The target is the Tat pathway signal sequence domain protein from Rhodobacterales, and the sequence shown may be one domain of it. The Tat pathway is known for carrying folded proteins across membranes.

Target sequence: MRAPRLRLACLATALGFGTLAGQALAQEAEEPASTALFVELNTLSPLEGGCRLTFMATNALGTDVEQLVLETVLMTTEGKVDRLTLFDLRELPANRPRVRQFDVSGLACDALGRVLINGIDTCTGEGLDREACSDRLDLSTRAGVEVIG

The binder is a minibinder of 92 residues, built from strands followed by helices.

Starting binder sequence: EETIDLKVYYTKRINTYILDIEYESDGSQSINQIILTREQLREYLTDPELREELIKMLKELVDEEVVEAFLELIKEAFNGGKKKVKKRIKIR

A model of the two together, with the target as the first chain:
Amino acid sequence: MRAPRLRLACLATALGFGTLAGQALAQEAEEPASTALFVELNTLSPLEGGCRLTFMATNALGTDVEQLVLETVLMTTEGKVDRLTLFDLRELPANRPRVRQFDVSGLACDALGRVLINGIDTCTGEGLDREACSDRLDLSTRAGVEVIG
Amino acid sequence: EETIDLKVYYTKRINTYILDIEYESDGSQSINQIILTREQLREYLTDPELREELIKMLKELVDEEVVEAFLELIKEAFNGGKKKVKKRIKIR
């Protein structure tokens, strides 16, 4: 009858060890809210003699973008480069979604295979430059045409 | 108050004209840009059939009375060799 206490202490130590390590790692692994410059190809609308590309842009950088200009390569469904152009998204106030529409002459929507954001031509604002904006550019599509870059 | 801002500007690096239309009303903003190479715009302005296509494209974006003003702005930029021209029109 001399050792009932020792077995309870061993079990408590084993449980405490595993629990403490897991909790500490989980607390440090919590990520902050994403900061990004979201640019989504939302819709393609056929036009006579061309295609309308509708973008939704959401500036979540925490500062206003005074001008965003994307150097953009349009590629055909056959994988050919159609043209190099600029998409001027203009000003993007912080946390305010903006719709920007680009009517591209001489390219039918069903001939557009892919949109390559080849780089940022211009990104201005307090604390912003091309590299800062490029590092945080988040591209997406819901129009059935890939947007890469 | 409702306004239409018309801009025509030329980007030399990619040899491209941008025909910019901005509608602004009570905190709402809509921007549409027609993107044309310099060669495409030259063809639109010099070939009567292609000019009618340009006019149709503009009518999809602005009322007929604004189309004439915009077409004159486009001609001013192209024929005058100007890098940027603009005009603001109030609407109700």

Every structure and every binding outcome here is a computer estimate drawn from predicted interfaces; nothing has been measured in the laboratory.

The site on the target is mostly strands. It offers a greasy patch (Leu84, Leu86, Phe87, Phe102), a cluster of arginines (Arg90, Arg98, Arg100) with Glu91 close by, and acidic or polar spots at Glu48, Glu71, Asp88, Asp103, Ser105 and Asp121. The binder's third strand pairs, backbone to backbone, with target residues Gln101, Asp103 and Ser105. Each variant below changes the working design, which is the best one so far. Try guessing each outcome before reading it.

What happens when the third strand and first helix change together, as I31Y/I34K/Y44Q? In the starting design, binder Ile31 packs against target Arg90 and Arg100, Ile34 makes slight contact with Asp103, and Tyr44 hydrogen-bonds to Ser105.

Result: the variant is predicted to bind far more weakly, and the working design stays as it is. The model no longer settles on a reliable placement, so no new contacts can be read. The contacts cannot show which of the three mutations is responsible.

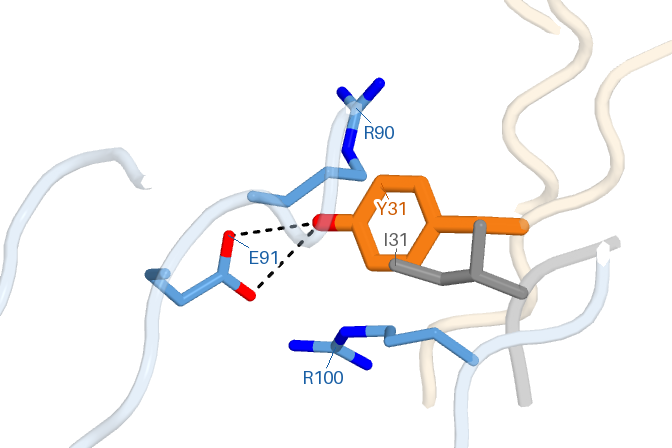
Binder mutation I31Y near target residues Arg90, Glu91 and Arg100, with the old side chain in gray, the new one in orange and the target in blue. Throughout, dashed lines are the polar contacts of just the one model drawn; the text follows the consensus of the predictions, so the two can differ.

Can acidic side chains exploit the target's arginines? The variant is T16N/Q29D/I31E. Binder Gln29 hydrogen-bonds to Glu91, Arg98 and Arg100, Ile31 packs on Arg90 and Arg100, and Thr16 only brushes Thr85.

Result: the modelled interface deteriorates by a large margin, and the mutations are not kept. Again there is no dependable pose to inspect. Opposite charges look promising here, so charge matching alone evidently does not predict this outcome.

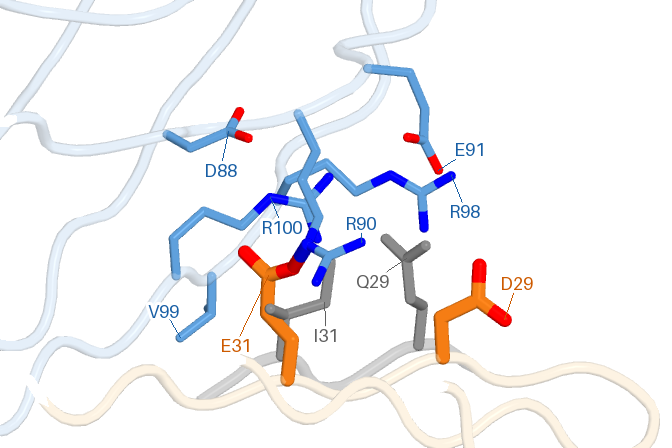
Binder mutations Q29D and I31E near target residues Asp88, Arg90, Glu91, Arg98, Val99 and Arg100.

Does a slightly longer amide help on the third strand? N32Q is a single mutation, at a residue that hydrogen-bonds to target Asp103.

Result: the variant ranks lower, and Asn32 stays. Gln32 packs on Gln101 instead, and the hydrogen bond to Asp103 is gone. The likely reason is size: the longer side chain seems to trade a polar contact for a less useful one.

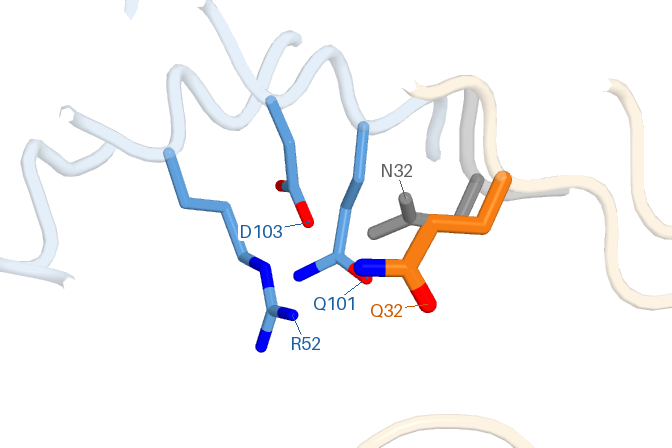
Binder mutation N32Q near target residues Arg52, Gln101 and Asp103.

What if the loop and the end of the third strand are trimmed, as R13P/I14V/L36V? Binder Arg13 forms salt bridges with target Glu71 and Asp121, Ile14 packs on Leu84, Thr85 and Leu86, and Leu36 packs on Ser105.

Result: this variant is predicted to bind more weakly, so the working design is unchanged. Pro13 has no lasting contact with the target, Val14 loses Thr85, and Val36 only grazes Ser105, although Ile34 now packs on Asp103. Losing the positive charge at 13 probably contributes, but the three mutations are not separated.

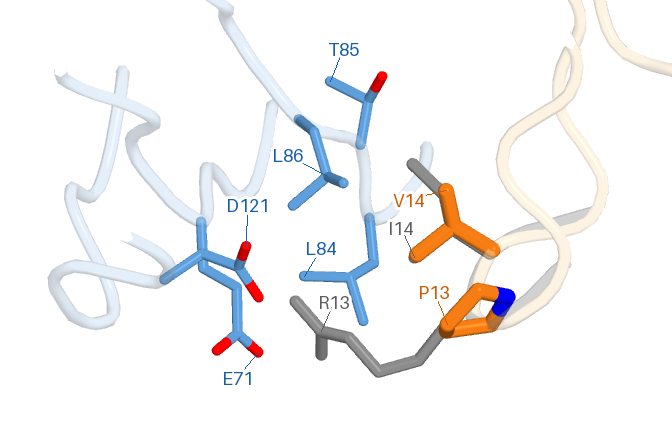
Binder mutations R13P and I14V near target residues Glu71, Leu84, Thr85, Leu86 and Asp121.

Can a large aromatic on the second helix add grip while two other positions become polar or charged? The variant is E22S/L36E/L61W. Binder Glu22 forms a salt bridge with target Arg90 but sits near the like-charged Glu91, Leu36 packs on Ser105, and Leu61 lightly touches Arg52 and Asp103.

Result: the mutations diminish predicted binding and are dropped. Ser22 and Glu36 hydrogen-bond to Arg90 and Ser105, Trp61 packs on Arg52, and Gln33 gains packing on Asp88. These contacts look reasonable, so they do not explain the drop.

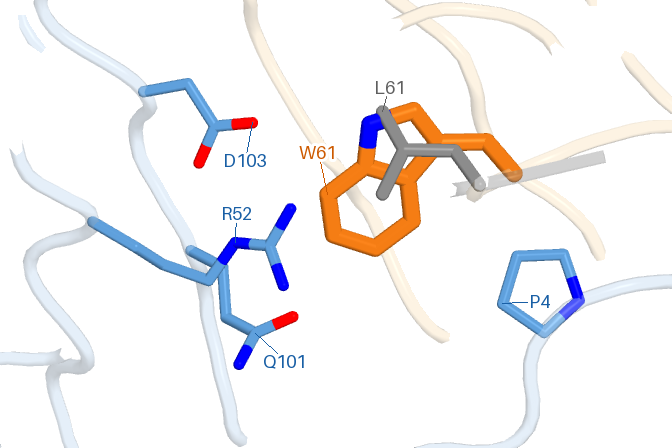
Binder mutation L61W near target residues Pro4, Arg52, Gln101 and Asp103.

What does reversing a charge do on the second helix? E53R replaces a glutamate that has no lasting contact with the target, in a region where target Glu48 is within reach of a longer side chain.

Result: the variant is predicted to bind more tightly and becomes the working design. Arg53 packs on Glu48 and forms a salt bridge with it. Ile34 gains packing on Asp103, while Thr11 loses its packing on Leu86. As this is a single mutation, the new pairing of opposite charges is a plausible reason for the gain.

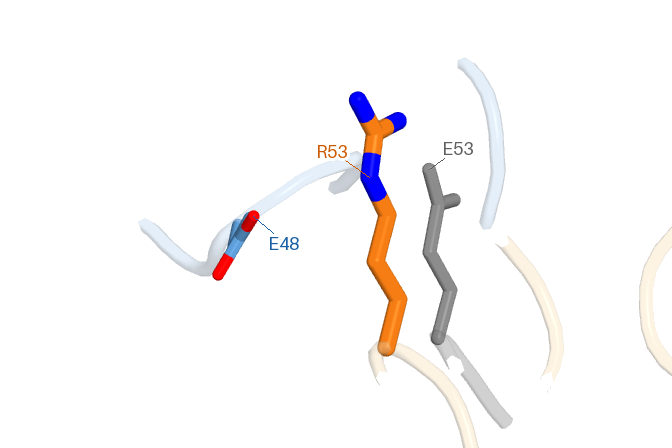
Binder mutation E53R near target residue Glu48.

Does a smaller, branched residue suit the middle of the third strand? Q33T alters a side chain that packs on target Phe102, while the residue's backbone pairs with Gln101 and Asp103.

Result: the variant ranks lower, and Gln33 remains. Thr33 keeps the same listed contacts, so they give no explanation.

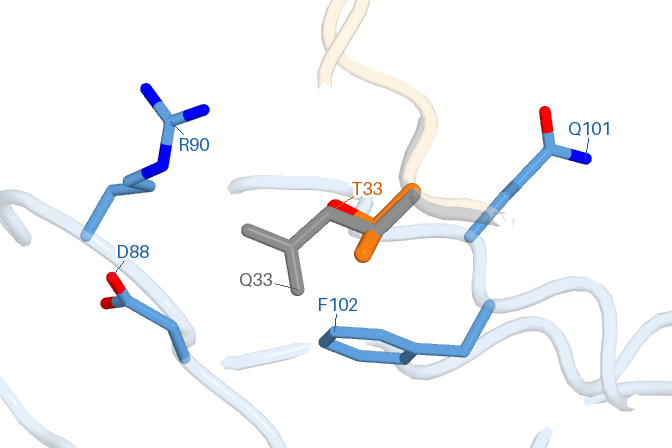
Binder mutation Q33T near target residues Asp88, Arg90, Gln101 and Phe102.

What if three strand and helix positions change at once, as I18M/N32T/M57H? Binder Ile18 has no lasting target contact, Asn32 hydrogen-bonds to Gln101 and Asp103 and packs on Gln101, and Met57 just touches Glu48.

Result: the modelled interface improves, and all three mutations are carried forward. Met18 packs on Leu86, and Thr32 keeps Gln101 but gives up Asp103, which His57 now contacts through a hydrogen bond and packing. Tyr44 loses its hydrogen bond to Ser105. Polar His57 may make up for what position 32 gives away, but no variant isolates the three effects.

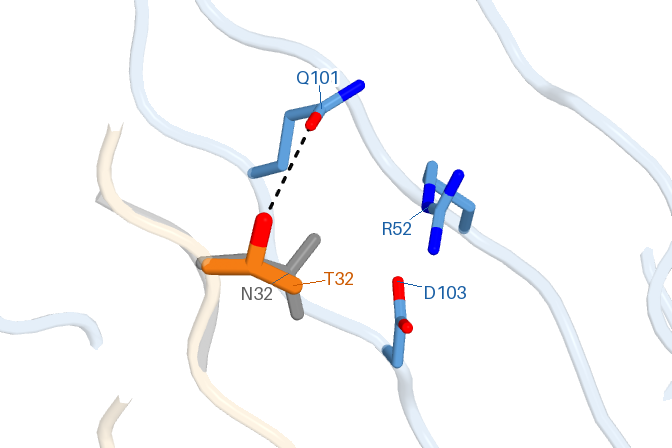
Binder mutation N32T near target residues Arg52, Gln101 and Asp103.

Is the lysine on the second helix essential? K56H replaces a residue that forms a salt bridge with target Glu48.

Result: the predicted ranking is about level, so the working design stands. His56 has no lasting contact with the target. Arg53 also pairs with Glu48, which may be why losing the lysine costs so little.

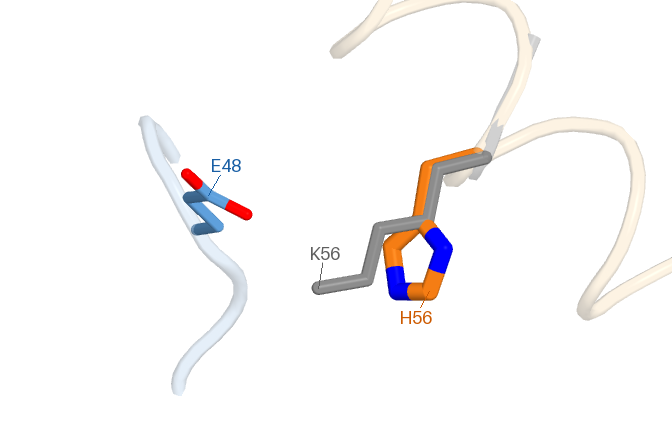
Binder mutation K56H near target residue Glu48.

Does a more flexible greasy side chain do better at position 61? L61M changes a residue in slight contact with target Arg52 and Asp103.

Result: predicted binding is essentially unchanged, and Leu61 stays. Met61 makes the same slight contacts, as might be expected from two nonpolar side chains of similar size.

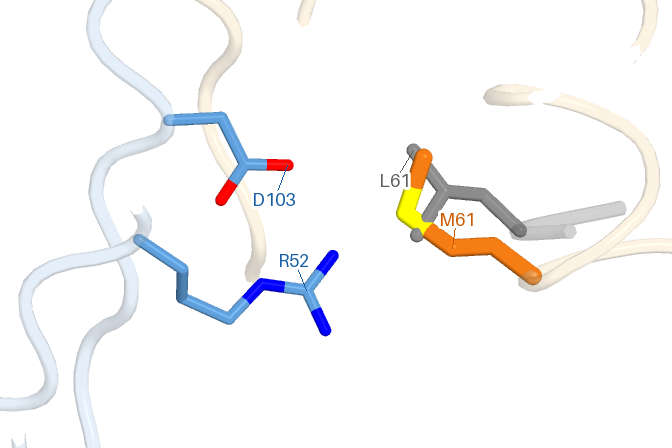
Binder mutation L61M near target residues Arg52 and Asp103.

Can a positive charge on the first strand use target Asp88? The variant is Y9R/I55L/V62L. Binder Tyr9 sits only lightly against Asp88, while Ile55 and Val62 have no lasting target contact.

Result: the variant ranks about the same and is not adopted. Arg9 forms a salt bridge with Asp88, and Gln33 gains a hydrogen bond to that residue's backbone, but binder Asp20 loses its salt bridge with Arg90. The gain and loss of charge pairs may roughly cancel.

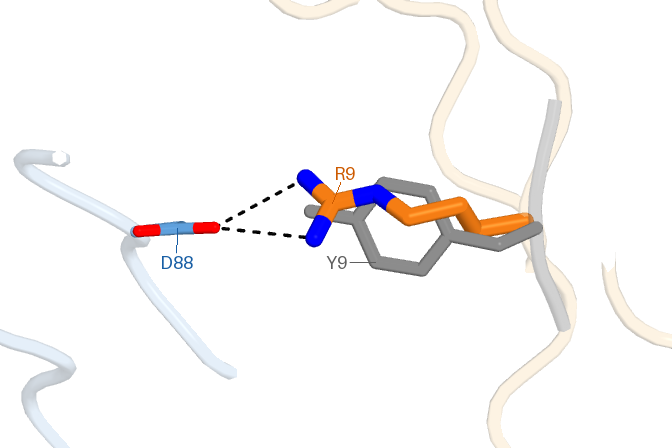
Binder mutation Y9R near target residue Asp88.

What if the same arginine arrives with different partners, as Y9R/Q33T/V67A? Tyr9 still touches Asp88 only lightly, Gln33 packs on Phe102 and pairs through its backbone with Gln101 and Asp103, and Val67 has no lasting target contact.

Result: this variant is predicted to bind more tightly and becomes the working design. Arg9 forms its salt bridge with Asp88, Thr33 keeps the contacts of Gln33, and Asp20 again loses Arg90. The contacts do not say why this set gains when Y9R in other company is neutral and Q33T alone, in an earlier design, ranks lower. The credit stays shared.

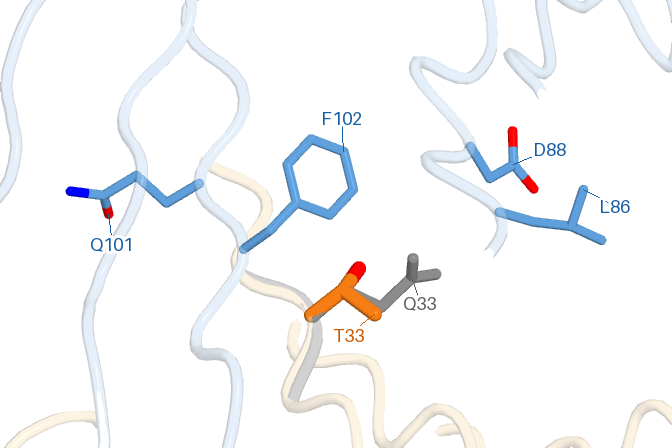
Binder mutation Q33T near target residues Leu86, Asp88, Gln101 and Phe102.

Can a charged side chain replace a greasy one at the end of the third strand? L36K changes a leucine that packs on target Ser105.

Result: there is no clear predicted change, and Leu36 is retained. Lys36 hydrogen-bonds to Ser105, so a polar contact seems to stand in for the packing.

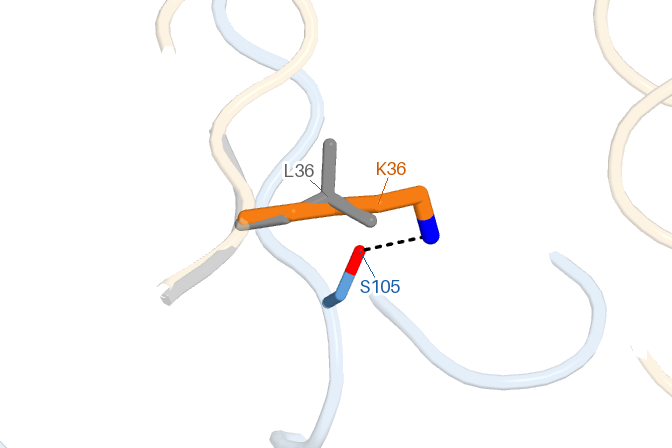
Binder mutation L36K near target residue Ser105.

How much do the exact polar groups matter in E22Q/Q40K/R53K? Binder Glu22 forms a salt bridge with Arg90 near Glu91, Gln40 packs on Ser105 and hydrogen-bonds to its backbone, and Arg53 packs on Glu48 and forms a salt bridge with it.

Result: the variant ranks level with the working design, which is kept. Gln22 hydrogen-bonds to Arg90, Lys40 only skims Ser105, Lys53 keeps the salt bridge but not the packing, and Leu36 loses its packing on Ser105. Lysine's positive charge probably preserves the pairing with Glu48, though the net result belongs to all three mutations.

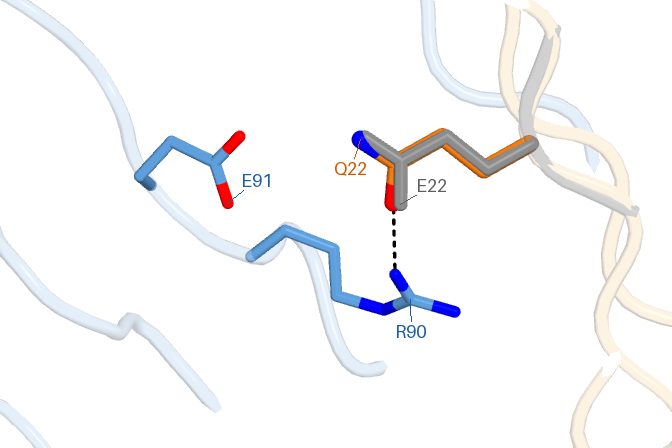
Binder mutation E22Q near target residues Arg90 and Glu91.

What does a positive charge do at the centre of the third strand, in R13P/I31K/I34L? Binder Arg13 forms salt bridges with Glu71 and Asp121, Ile31 packs on Arg90 and Arg100 and pairs through its backbone with Gln101, and Ile34 packs on Asp103.

Result: the modelled interface deteriorates sharply, and the working design stays. No trustworthy pose remains to show new contacts. Lys31 would probably be repelled by the neighbouring arginines, but the glutamate tried there also belongs to a failing set, so charge cannot be the whole story.

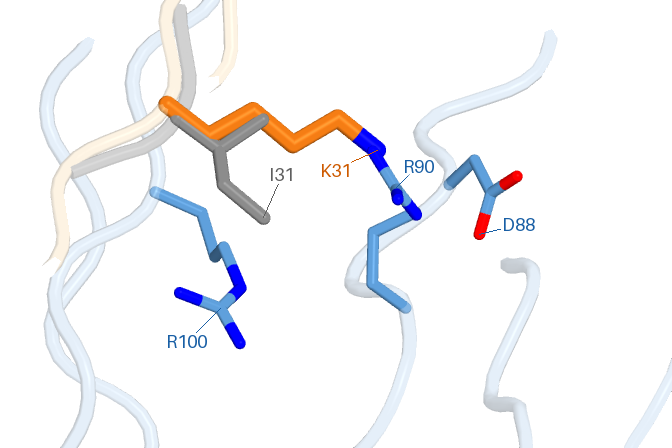
Binder mutation I31K laid onto the earlier design's pose, near target residues Asp88, Arg90 and Arg100.

Does a shorter acid improve position 22? E22D alters the glutamate that forms a salt bridge with Arg90 and lies near Glu91.

Result: predicted binding stays about the same, and Glu22 is kept. Asp22 retains the salt bridge and sits clear of Glu91. Asp20 regains its salt bridge with Arg90, but Arg9 now lies close to that same like-charged arginine. These mixed charge effects may offset one another.

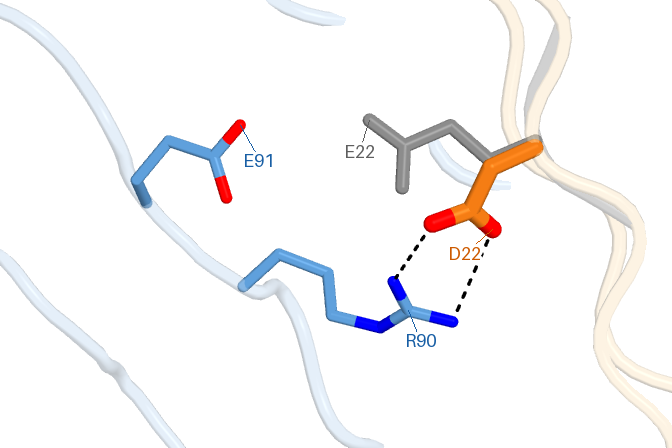
Binder mutation E22D near target residues Arg90 and Glu91.

The best design overall carries E53R, then I18M/N32T/M57H, then Y9R/Q33T/V67A, and it is predicted to bind far more tightly than the starting design.

Best binder sequence: EETIDLKVRYTKRINTYMLDIEYESDGSQSITTIILTREQLREYLTDPELRERLIKHLKELVDEEVAEAFLELIKEAFNGGKKKVKKRIKIR

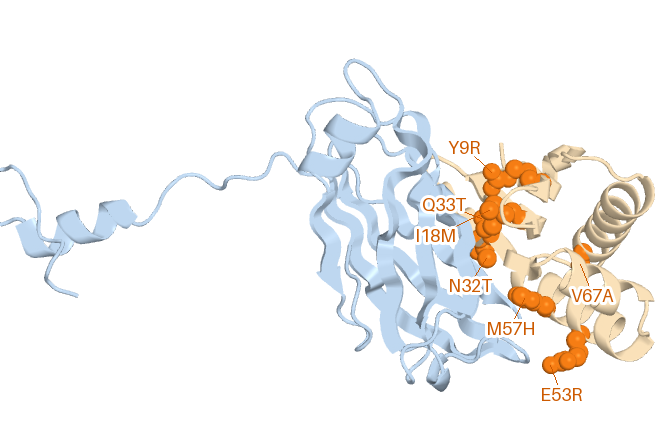
The whole complex, with the target in pale blue, the binder in pale orange and the side chains that differ from the start as orange spheres.

What does this target want from a binder? The predictions favor a third strand that pairs with target Gln101, Asp103 and Ser105, with nonpolar Ile31 against Arg90 and Arg100 and Ile35 against Phe87 and Phe102. Tyr, Glu and Lys at 31 all appear in sets with large predicted losses, so replacing that isoleucine looks risky, although it is never tested alone. Position 32 seems to favor a compact polar residue: Gln alone ranks lower, while Thr belongs to a set that gains. Position 33 depends on context, since Thr loses alone but sits in a later set that gains.

Around this strand, matched charges are favored. A positive residue at 53 suits Glu48, with the clearest support coming from E53R alone. Arg13 faces Glu71 and Asp121, and both sets that replace it with proline do worse. Arg9 can pair with Asp88, though its own benefit is unproven. Position 22 tolerates Asp alone and Gln in a set, as long as contact with Arg90 remains; the set with Ser ranks lower, for reasons that stay unclear. Nonpolar residues at 14 and 18 suit the patch around Leu86, and His57 can reach Asp103. Position 36 accepts Lys, and position 61 gains nothing from Met. Above all, avoid disturbing the centre of the third strand, and do not assume that an attractive new contact means tighter predicted binding.